Target, a cupin domain-containing protein from Hyphomicrobiales: MHERNNGTMLMNSTSDTKDPAAHYWHLWTDIDGVTHQSHCRFSNFELQSFAPPASDLWVKRLAADPQDITILVLQPGTLRWHRNPKPQWIVPLSGTWFVESMDGTRVEMGPGMASFGEDQLSRPGANGREGHLSGVVGDEPCVLLLIQVTDTPRTDAACRLD

Starting minibinder: MVRRRIDFGNPATAERDFFEVLMDARASVRASLRAARSDGERAEARRLFEEFAQRLYRAYMDGLVVEVESPENPGTAPISGWRLRVLGR

Here is the predicted structure of the unmutated complex.
Amino acid sequence: MHERNNGTMLMNSTSDTKDPAAHYWHLWTDIDGVTHQSHCRFSNFELQSFAPPASDLWVKRLAADPQDITILVLQPGTLRWHRNPKPQWIVPLSGTWFVESMDGTRVEMGPGMASFGEDQLSRPGANGREGHLSGVVGDEPCVLLLIQVTDTPRTDAACRLD
Amino acid sequence: MVRRRIDFGNPATAERDFFEVLMDARASVRASLRAARSDGERAEARRLFEEFAQRLYRAYMDGLVVEVESPENPGTAPISGWRLRVLGR
Repeated sequence: MHERNNGTMLMNSTSDTKDPAAHYWHLWTDIDGVTHQSHCRFSNFELQSFAPPASDLWVKRLAADPQDITILVLQPGTLRWHRNPKPQWIVPLSGTWFVESMDGTRVEMGPGMASFGEDQLSRPGANGREGHLSGVVGDEPCVLLLIQVTDTPRTDAACRLD
Repeated sequence: MVRRRIDFGNPATAERDFFEVLMDARASVRASLRAARSDGERAEARRLFEEFAQRLYRAYMDGLVVEVESPENPGTAPISGWRLRVLGR
């Protein structure tokens, strides 16, 4: 928020104590092995002296350690249904990609958004419909940052990273 | 009760064996949820399944040899009867 001299935009007094809003999409698996997607909010940020002498920052630390960090370029088109082998964060750097879960929910994501993929326990599909479907929206390539994590995948735990 | 020895270090069979056990355990948690008489019993059934599934997944990813003890008829038996024991690498 930028500072202004009217009642709608000025956050003057406690903005350094205001709980920030940041969101992610969670591709999660229910107890029957069906994948779903939920729009989730990170919560429990702490205002910390992260890099003195810089001003304090609102920090949320995620528990899982990274394993691999990958840059992936998706060309236009659709990938097959698949499971990711490990839980991972996916962050678009340019372009737009989509994820469709087994429940039929389709989410399109571009820069400024993030997805945590947790479909490793999704049930095998007789018609190959397992895990998720993904691909590029439109005719421009999509560049993704992928961060695999050491977490063990859970079930029935939508928005567990809030 | 039956016991299955599973070698998750064998790439020819590891994925098949993992999902076969996982799907049988799902049948048992569904049976427990159907039989549950309270929200507490439902929560406990879900907790037991999650504990088993996480241990199974870890063993699978680590390529371990395990013994799975399970009911003969998973679809009619409770999740509480399931056991997993690590035998080695």

All structures and binding changes here are computed predictions, not measurements.

## Variant 1

Problem: On the binder's first helix, what does Phe19 to Tyr do?

Solution: It is expected to make no real difference. Both rings lie against the target's Arg83 and Pro124, and tyrosine adds a hydrogen bond to the backbone of target Gln120. The shared ring seems to matter more than that extra bond. The starting design remains the parent sequence, on which the next variant is built.

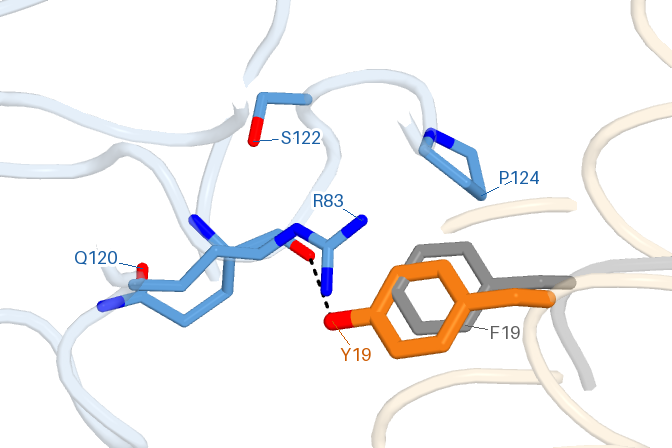
Phe19 to Tyr, with the old side chain gray, the new one orange, and target Arg83, Gln120 and Pro124 blue. In every panel, a dashed line is a polar contact in that particular model; only those that persist from model to model count as bonds in the text.

## Variant 2

Problem: How does Leu22 to Phe, one turn further along the binder helix, fare?

Solution: This mutation is expected to hurt badly. Leucine rests against target Leu121, whereas the phenylalanine variant cannot be placed reliably on the target. A large, rigid ring may not fit the available space, even though it is also hydrophobic. Leu22 stays.

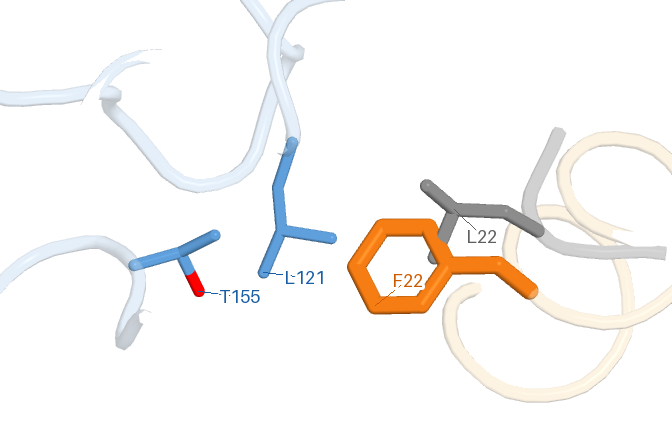
Leu22 to Phe, with target Leu121 and Thr155.

## Variant 3

Problem: What follows from Phe19 to Asn in the binder's first helix?

Solution: Asparagine is expected to hurt. It hydrogen-bonds to target Arg83 and still touches Pro124, but binder Phe18 loses target Leu121, and binder Met23 loses target Arg123 and Pro124. Binder Glu15 also ends up near the like-charged target Glu130. Since tyrosine is tolerated, an aromatic ring here probably supports the surrounding packing. Phe19 is kept.

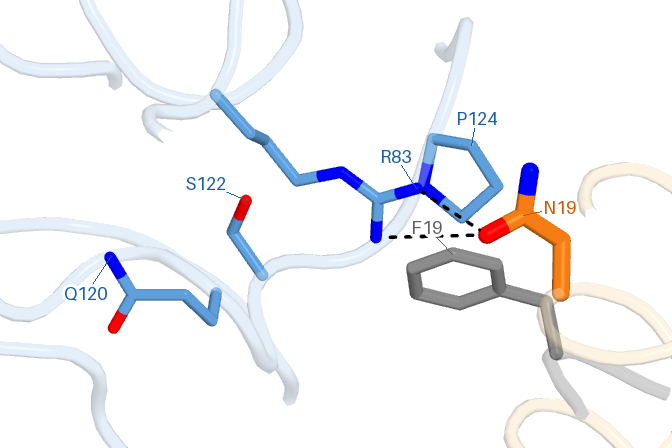
Phe19 to Asn, with target Arg83 and Pro124.

## Variant 4

Problem: Met23 to Glu puts an acid on the binder's first helix. What is the effect?

Solution: It is expected to help. Glutamate lies against target Arg123 and Pro124 as methionine does, and binder Arg46 gains contact with target Ile31. A plausible reason is that glutamate's methylene groups preserve the packing while its negative charge complements Arg123. This variant becomes the parent sequence.

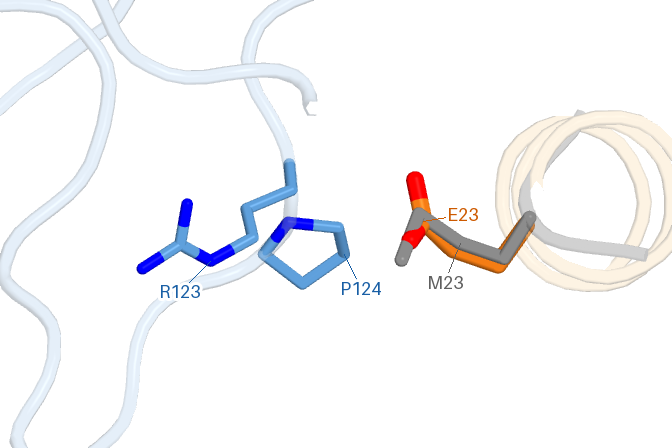
Met23 to Glu, beside target Arg123 and Pro124.

## Variant 5

Problem: How does the binder respond to Arg26 to Phe, also in its first helix?

Solution: The swap is expected to hurt severely. Arginine hydrogen-bonds to the target backbone at Ile31 and Leu121 and leans on Ile31 and Asp32, linking two target loops. With phenylalanine, no dependable complex is predicted, perhaps because the ring cannot donate those bonds. Arg26 stays.

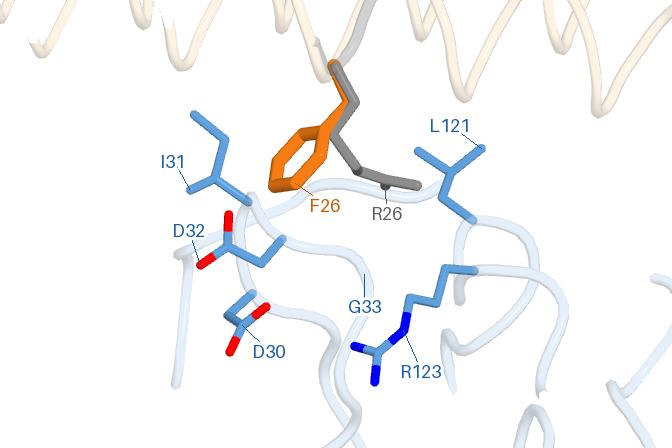
Arg26 to Phe, overlaid on the parent's pose, with target Ile31, Asp32 and Leu121.

## Variant 6

Problem: What happens when the binder combines Glu15 to Lys in its first helix with Phe49 to Arg, Glu50 to Arg and Ala53 to Gly in its second?

Solution: Together they are expected to hurt greatly, and no trustworthy binding arrangement emerges. In the parent sequence, Phe49 covers target Ile31, while Glu50 touches target Arg154 and hydrogen-bonds to Thr155. Glu15 and Ala53 only graze target Arg83 and Leu121, respectively. The new positive charges may repel the target's arginines, and glycine may loosen the helix, but no single cause is isolated. None is kept.

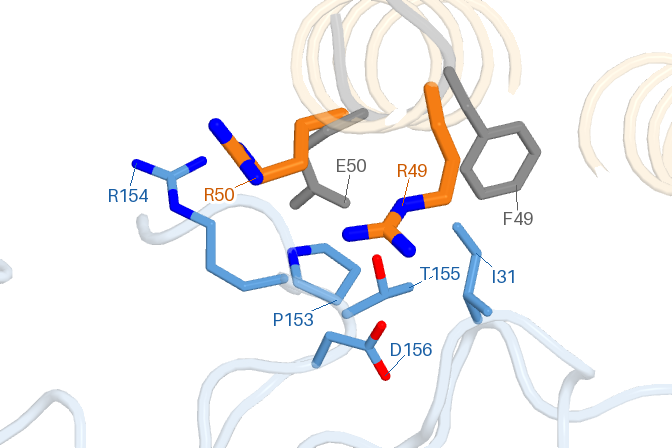
Glu50 to Arg and Phe49 to Arg, overlaid on the parent's pose, with target Ile31, Arg154 and Thr155.

## Variant 7

Problem: Across the two binder helices, what is the joint effect of Phe18 to Met, Arg26 to Tyr, Gln54 to Asn and Tyr57 to Phe?

Solution: This set is expected to hurt badly, leaving the binder's placement uncertain. Besides removing Arg26, it alters Phe18, which touches target Leu121, and Gln54, which hydrogen-bonds to target Arg154. It also removes the hydroxyl through which Tyr57 bonds to the backbone of target Pro85. Losing Arg26 could be enough, so the other mutations cannot be judged. The parent sequence stands.

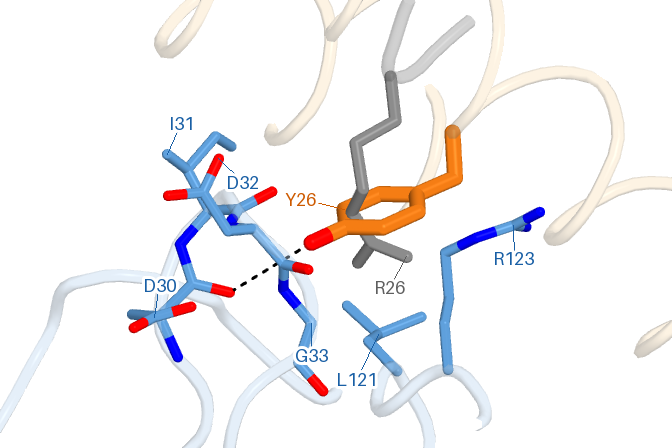
Arg26 to Tyr, with target Ile31, Asp32 and Leu121.

## Variant 8

Problem: What does Arg4 to Lys do in the binder's first strand?

Solution: The mutation is expected to be neutral. Neither side chain makes a lasting contact with the target, and both are positive, so the interface probably sees little difference. Arg4 remains.

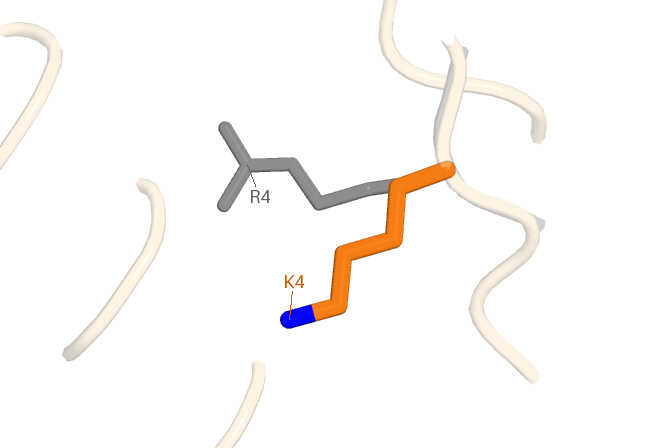
Arg4 to Lys, with no target residue near enough to draw.

## Variant 9

Problem: In a binder loop, how does Asn73 to Asp fare?

Solution: It is expected neither to help nor to hurt. The mutation adds a negative charge, but neither residue steadily engages the target, so the charge presumably has no partner there. The parent sequence keeps Asn73.

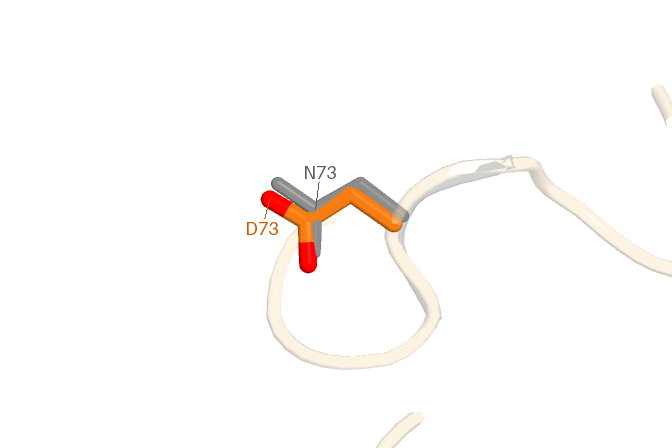
Asn73 to Asp, with no target residue within drawing range.

## Variant 10

Problem: What comes of Phe19 to Gln, Arg26 to Met, Glu50 to Phe and Gln54 to Leu on the binder helices?

Solution: The combination is expected to hurt severely, and it yields no credible complex. The ring lying on target Arg83 and Pro124 is gone. Nonpolar side chains also replace those that hydrogen-bond to target Ile31, Leu121, Arg154 and Thr155. The loss of binder Arg26 is again a suspect, though the effects cannot be separated. The variant is dropped.

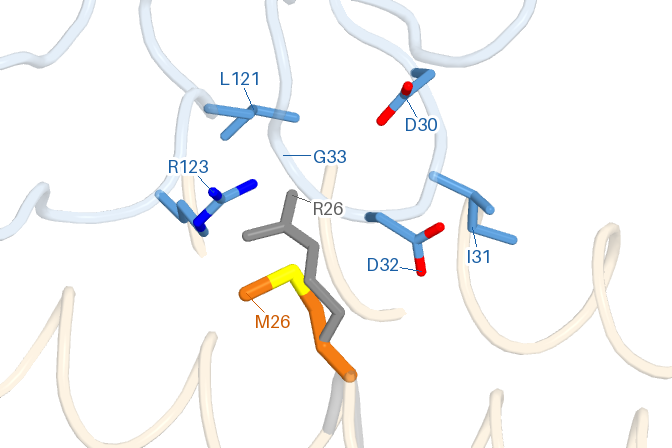
Arg26 to Met, overlaid on the parent's pose, with target Ile31, Asp32 and Leu121.

## Variant 11

Problem: Early in the binder's first helix, what is the effect of Glu15 to Ile?

Solution: Isoleucine is expected to hurt. Glutamate only brushes target Arg83 in the parent sequence, although the pair forms a salt bridge in the starting design. Isoleucine has no persistent target contact, and a new contact between binder Met61 and target Lys86 does not compensate. Even a loose attraction to Arg83 may be worth having. Glu15 stays.

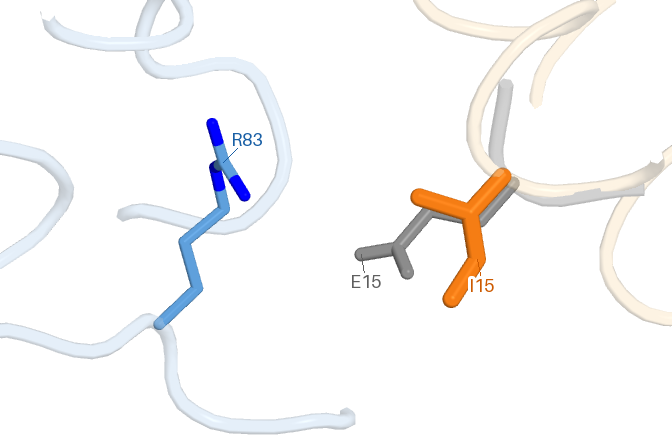
Glu15 to Ile, with target Arg83.

## Variant 12

Problem: How do Glu15 to Gln, Leu22 to Phe, Arg46 to Ile and Arg58 to Ala act together on the binder helices?

Solution: They are expected to hurt greatly, and the binder finds no reliable position. Isoleucine cannot reproduce Arg46's salt bridge with target Asp156, nor alanine Arg58's hydrogen bond to the backbone of target Thr150. However, Leu22 to Phe is very damaging alone, so this says little about the value of either arginine. Nothing is carried forward.

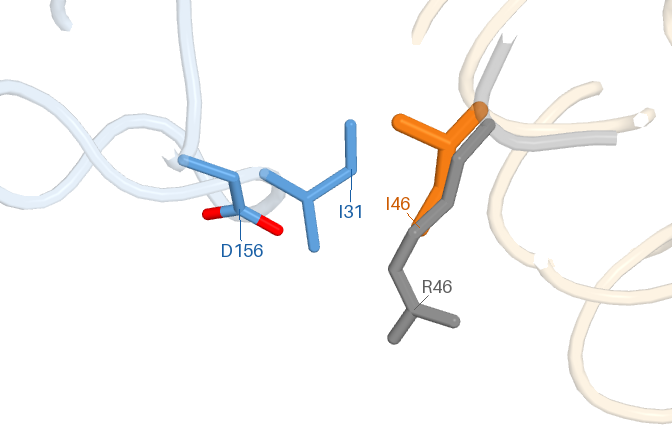
Arg46 to Ile, with target Ile31 and Asp156.

## Variant 13

Problem: What happens with Glu50 to Val and Met61 to Glu in the binder's second helix, plus Asn10 to Asp and Leu64 to Asp in its loops?

Solution: This set is expected to help. Met61 only skims target Pro85, whereas Glu61 forms a salt bridge with target Lys86. Val50 gives up glutamate's hydrogen bonds to target Thr155 but sits against Arg154 and Thr155, and binder Phe49 now reaches Thr155 too. Neither loop position steadily touches the target, before or after. The salt bridge and new packing are likely contributors, though neither is tested alone. All four mutations enter the parent sequence.

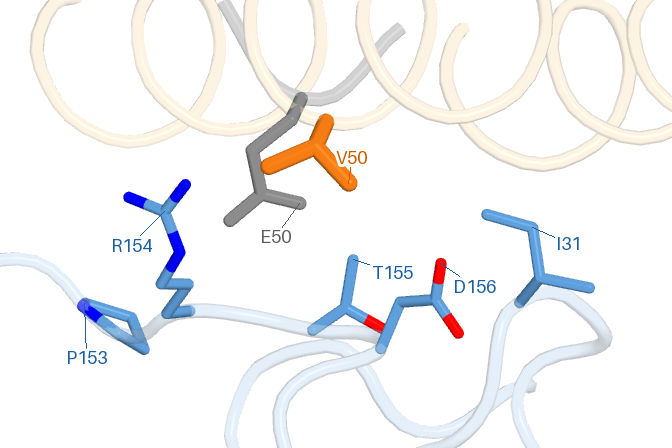
Glu50 to Val, with target Arg154, Thr155 and Asp156.

## Variant 14

Problem: On the binder helices, what results from Arg30 to Gln, Phe49 to Trp, Tyr57 to Met and Glu61 to Asp?

Solution: These mutations are expected to hurt badly. Position 30 trades a salt bridge with target Asp32 for a hydrogen bond, though it also sheds a like charge near target Arg123. Met57 keeps some of tyrosine's packing but loses target Leu121 and the backbone bond to Pro85. Trp49 still touches target Ile31 and Thr155, and Asp61 still pairs with target Lys86, while binder Val50 loses target Arg154. Several losses may add up, and the variant is set aside.

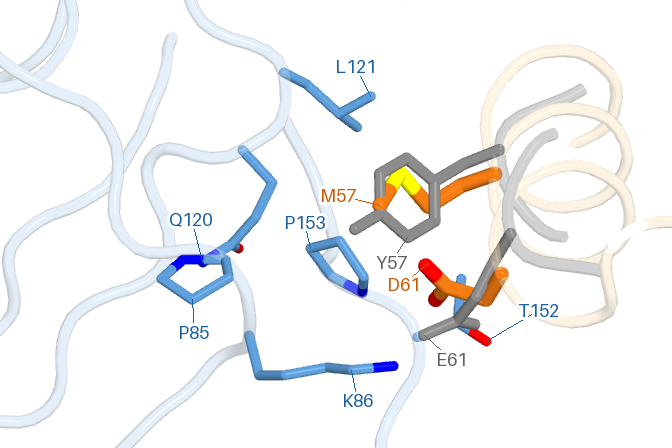
Tyr57 to Met and Glu61 to Asp, with target Pro85, Lys86, Gln120 and Leu121.

## Variant 15

Problem: What does Arg26 to His do in the binder's first helix?

Solution: Histidine is expected to hurt severely. The parent's arginine bonds to the backbone of target Ile31 and Leu121 and lies along Asp32 and Gly33, while the variant has no well-defined binding mode. Histidine can donate hydrogen bonds, but it is shorter and mostly uncharged, and probably cannot span the two loops. Arg26 is retained.

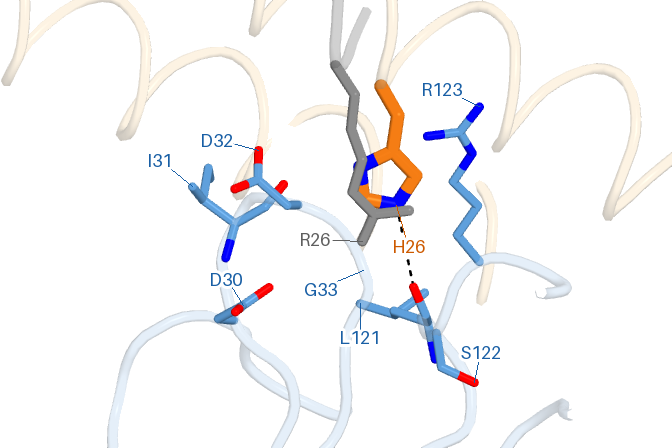
Arg26 to His, with target Ile31, Asp32, Gly33 and Leu121.

## Variant 16

Problem: How does Phe49 to Trp fare by itself in the binder's second helix?

Solution: Alone, it is expected to hurt. Tryptophan keeps the contact with target Ile31 but loses Thr155. Binder Gln54 shifts its hydrogen bond from target Arg154 to the backbone of Pro153, and binder Tyr57 loses target Thr152. The larger ring may disturb how the helix sits along this loop. Phe49 stays.

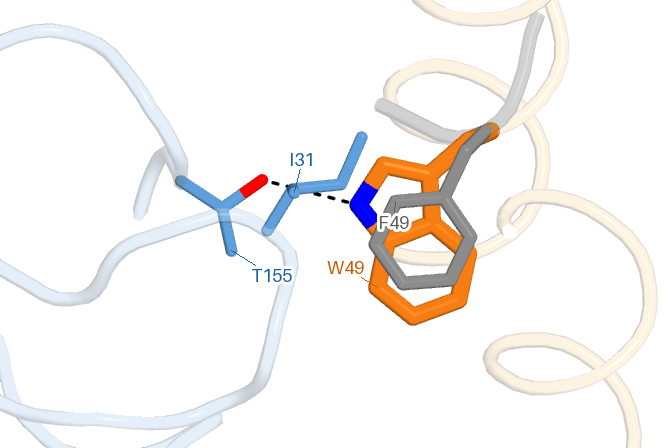
Phe49 to Trp, with target Ile31 and Thr155.

## Variant 17

Problem: Further along that binder helix, what follows from Arg58 to Trp?

Solution: The mutation is expected to hurt. Arginine hydrogen-bonds to target Thr152, which tryptophan hardly touches, and binder Val50 loses its contact with target Arg154. A flexible polar side chain seems to suit this spot better than a bulky ring. Arg58 remains.

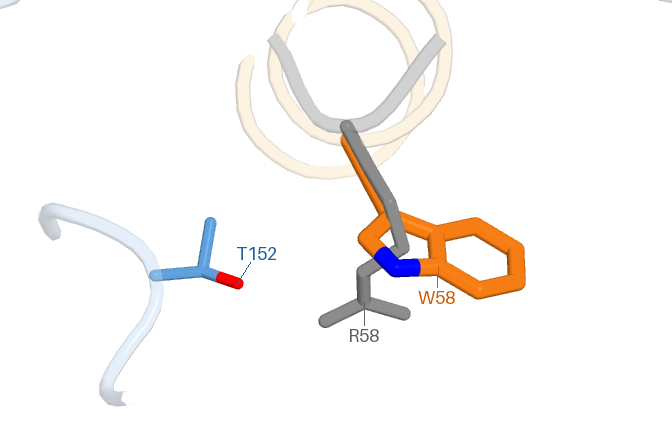
Arg58 to Trp, with target Thr152.

## Variant 18

Problem: What is the effect of Arg26 to Gln in the binder's first helix?

Solution: Glutamine is expected to hurt greatly. Arginine's backbone hydrogen bonds give way to glancing contacts with target Ile31, Asp32, Gly33, Leu121 and Arg123. Binder Leu22 loses target Leu121, and binder Glu23 loses target Arg123 and Pro124, although binder Gln54 gains packing against target Arg154. Together with the phenylalanine and histidine results, this suggests that arginine's reach and hydrogen bonding hold the first helix in place. The parent sequence is unchanged.

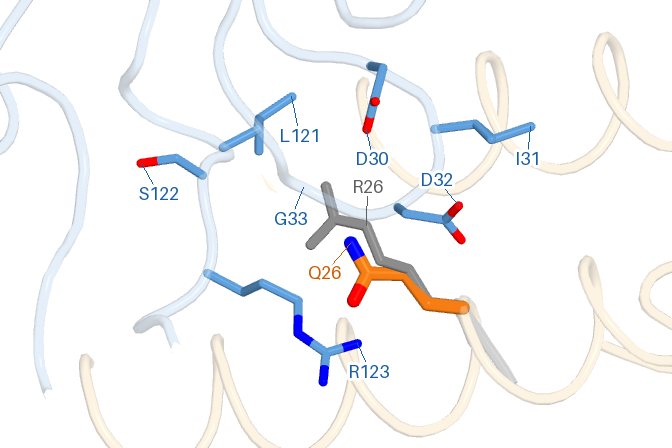
Arg26 to Gln, with target Ile31, Asp32, Leu121 and Arg123.

## What the target wants

The best design is variant 13, predicted to bind far better than the start and modelled with a confident interface. It carries Asn10 to Asp, Met23 to Glu, Glu50 to Val, Met61 to Glu and Leu64 to Asp.

Final sequence: MVRRRIDFGDPATAERDFFEVLEDARASVRASLRAARSDGERAEARRLFVEFAQRLYRAYEDGDVVEVESPENPGTAPISGWRLRVLGR

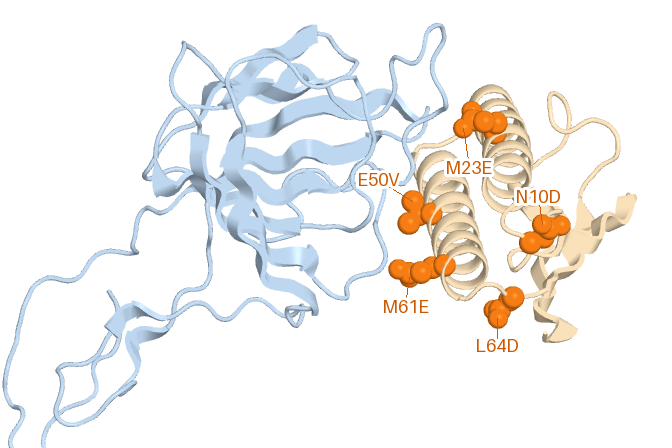
The final complex, with the target pale blue, the binder pale orange and side chains that differ from the start as orange spheres.

The predictions favor two helices laid across the target's loops. On the first, the clearest preference is for Arg26, bonded to the backbone of target Ile31 and Leu121. Around it, Phe18 and Leu22 cover target Leu121, and an aromatic residue at 19, either Phe or Tyr, lies on target Arg83 and Pro124.

On the second helix, the favored design sets Phe49 against target Ile31 and Thr155, and Val50 against target Arg154 and Thr155. Polar Gln54 and Arg58 hydrogen-bond to target Arg154 and Thr152, respectively. Tyr57 combines broad packing with a bond to target Pro85, though it is never mutated alone.

The modelled charges are matched locally. Binder Glu15, Glu23 and Glu61 form salt bridges with target Arg83, Arg123 and Lys86, while binder Arg30 and Arg46 pair with target Asp32 and Asp156. The predictions argue against replacing Arg26, putting bulkier rings at binder positions 22, 49 or 58, shrinking 19 to a small polar residue, or trading the acid at 15 for a hydrophobic side chain.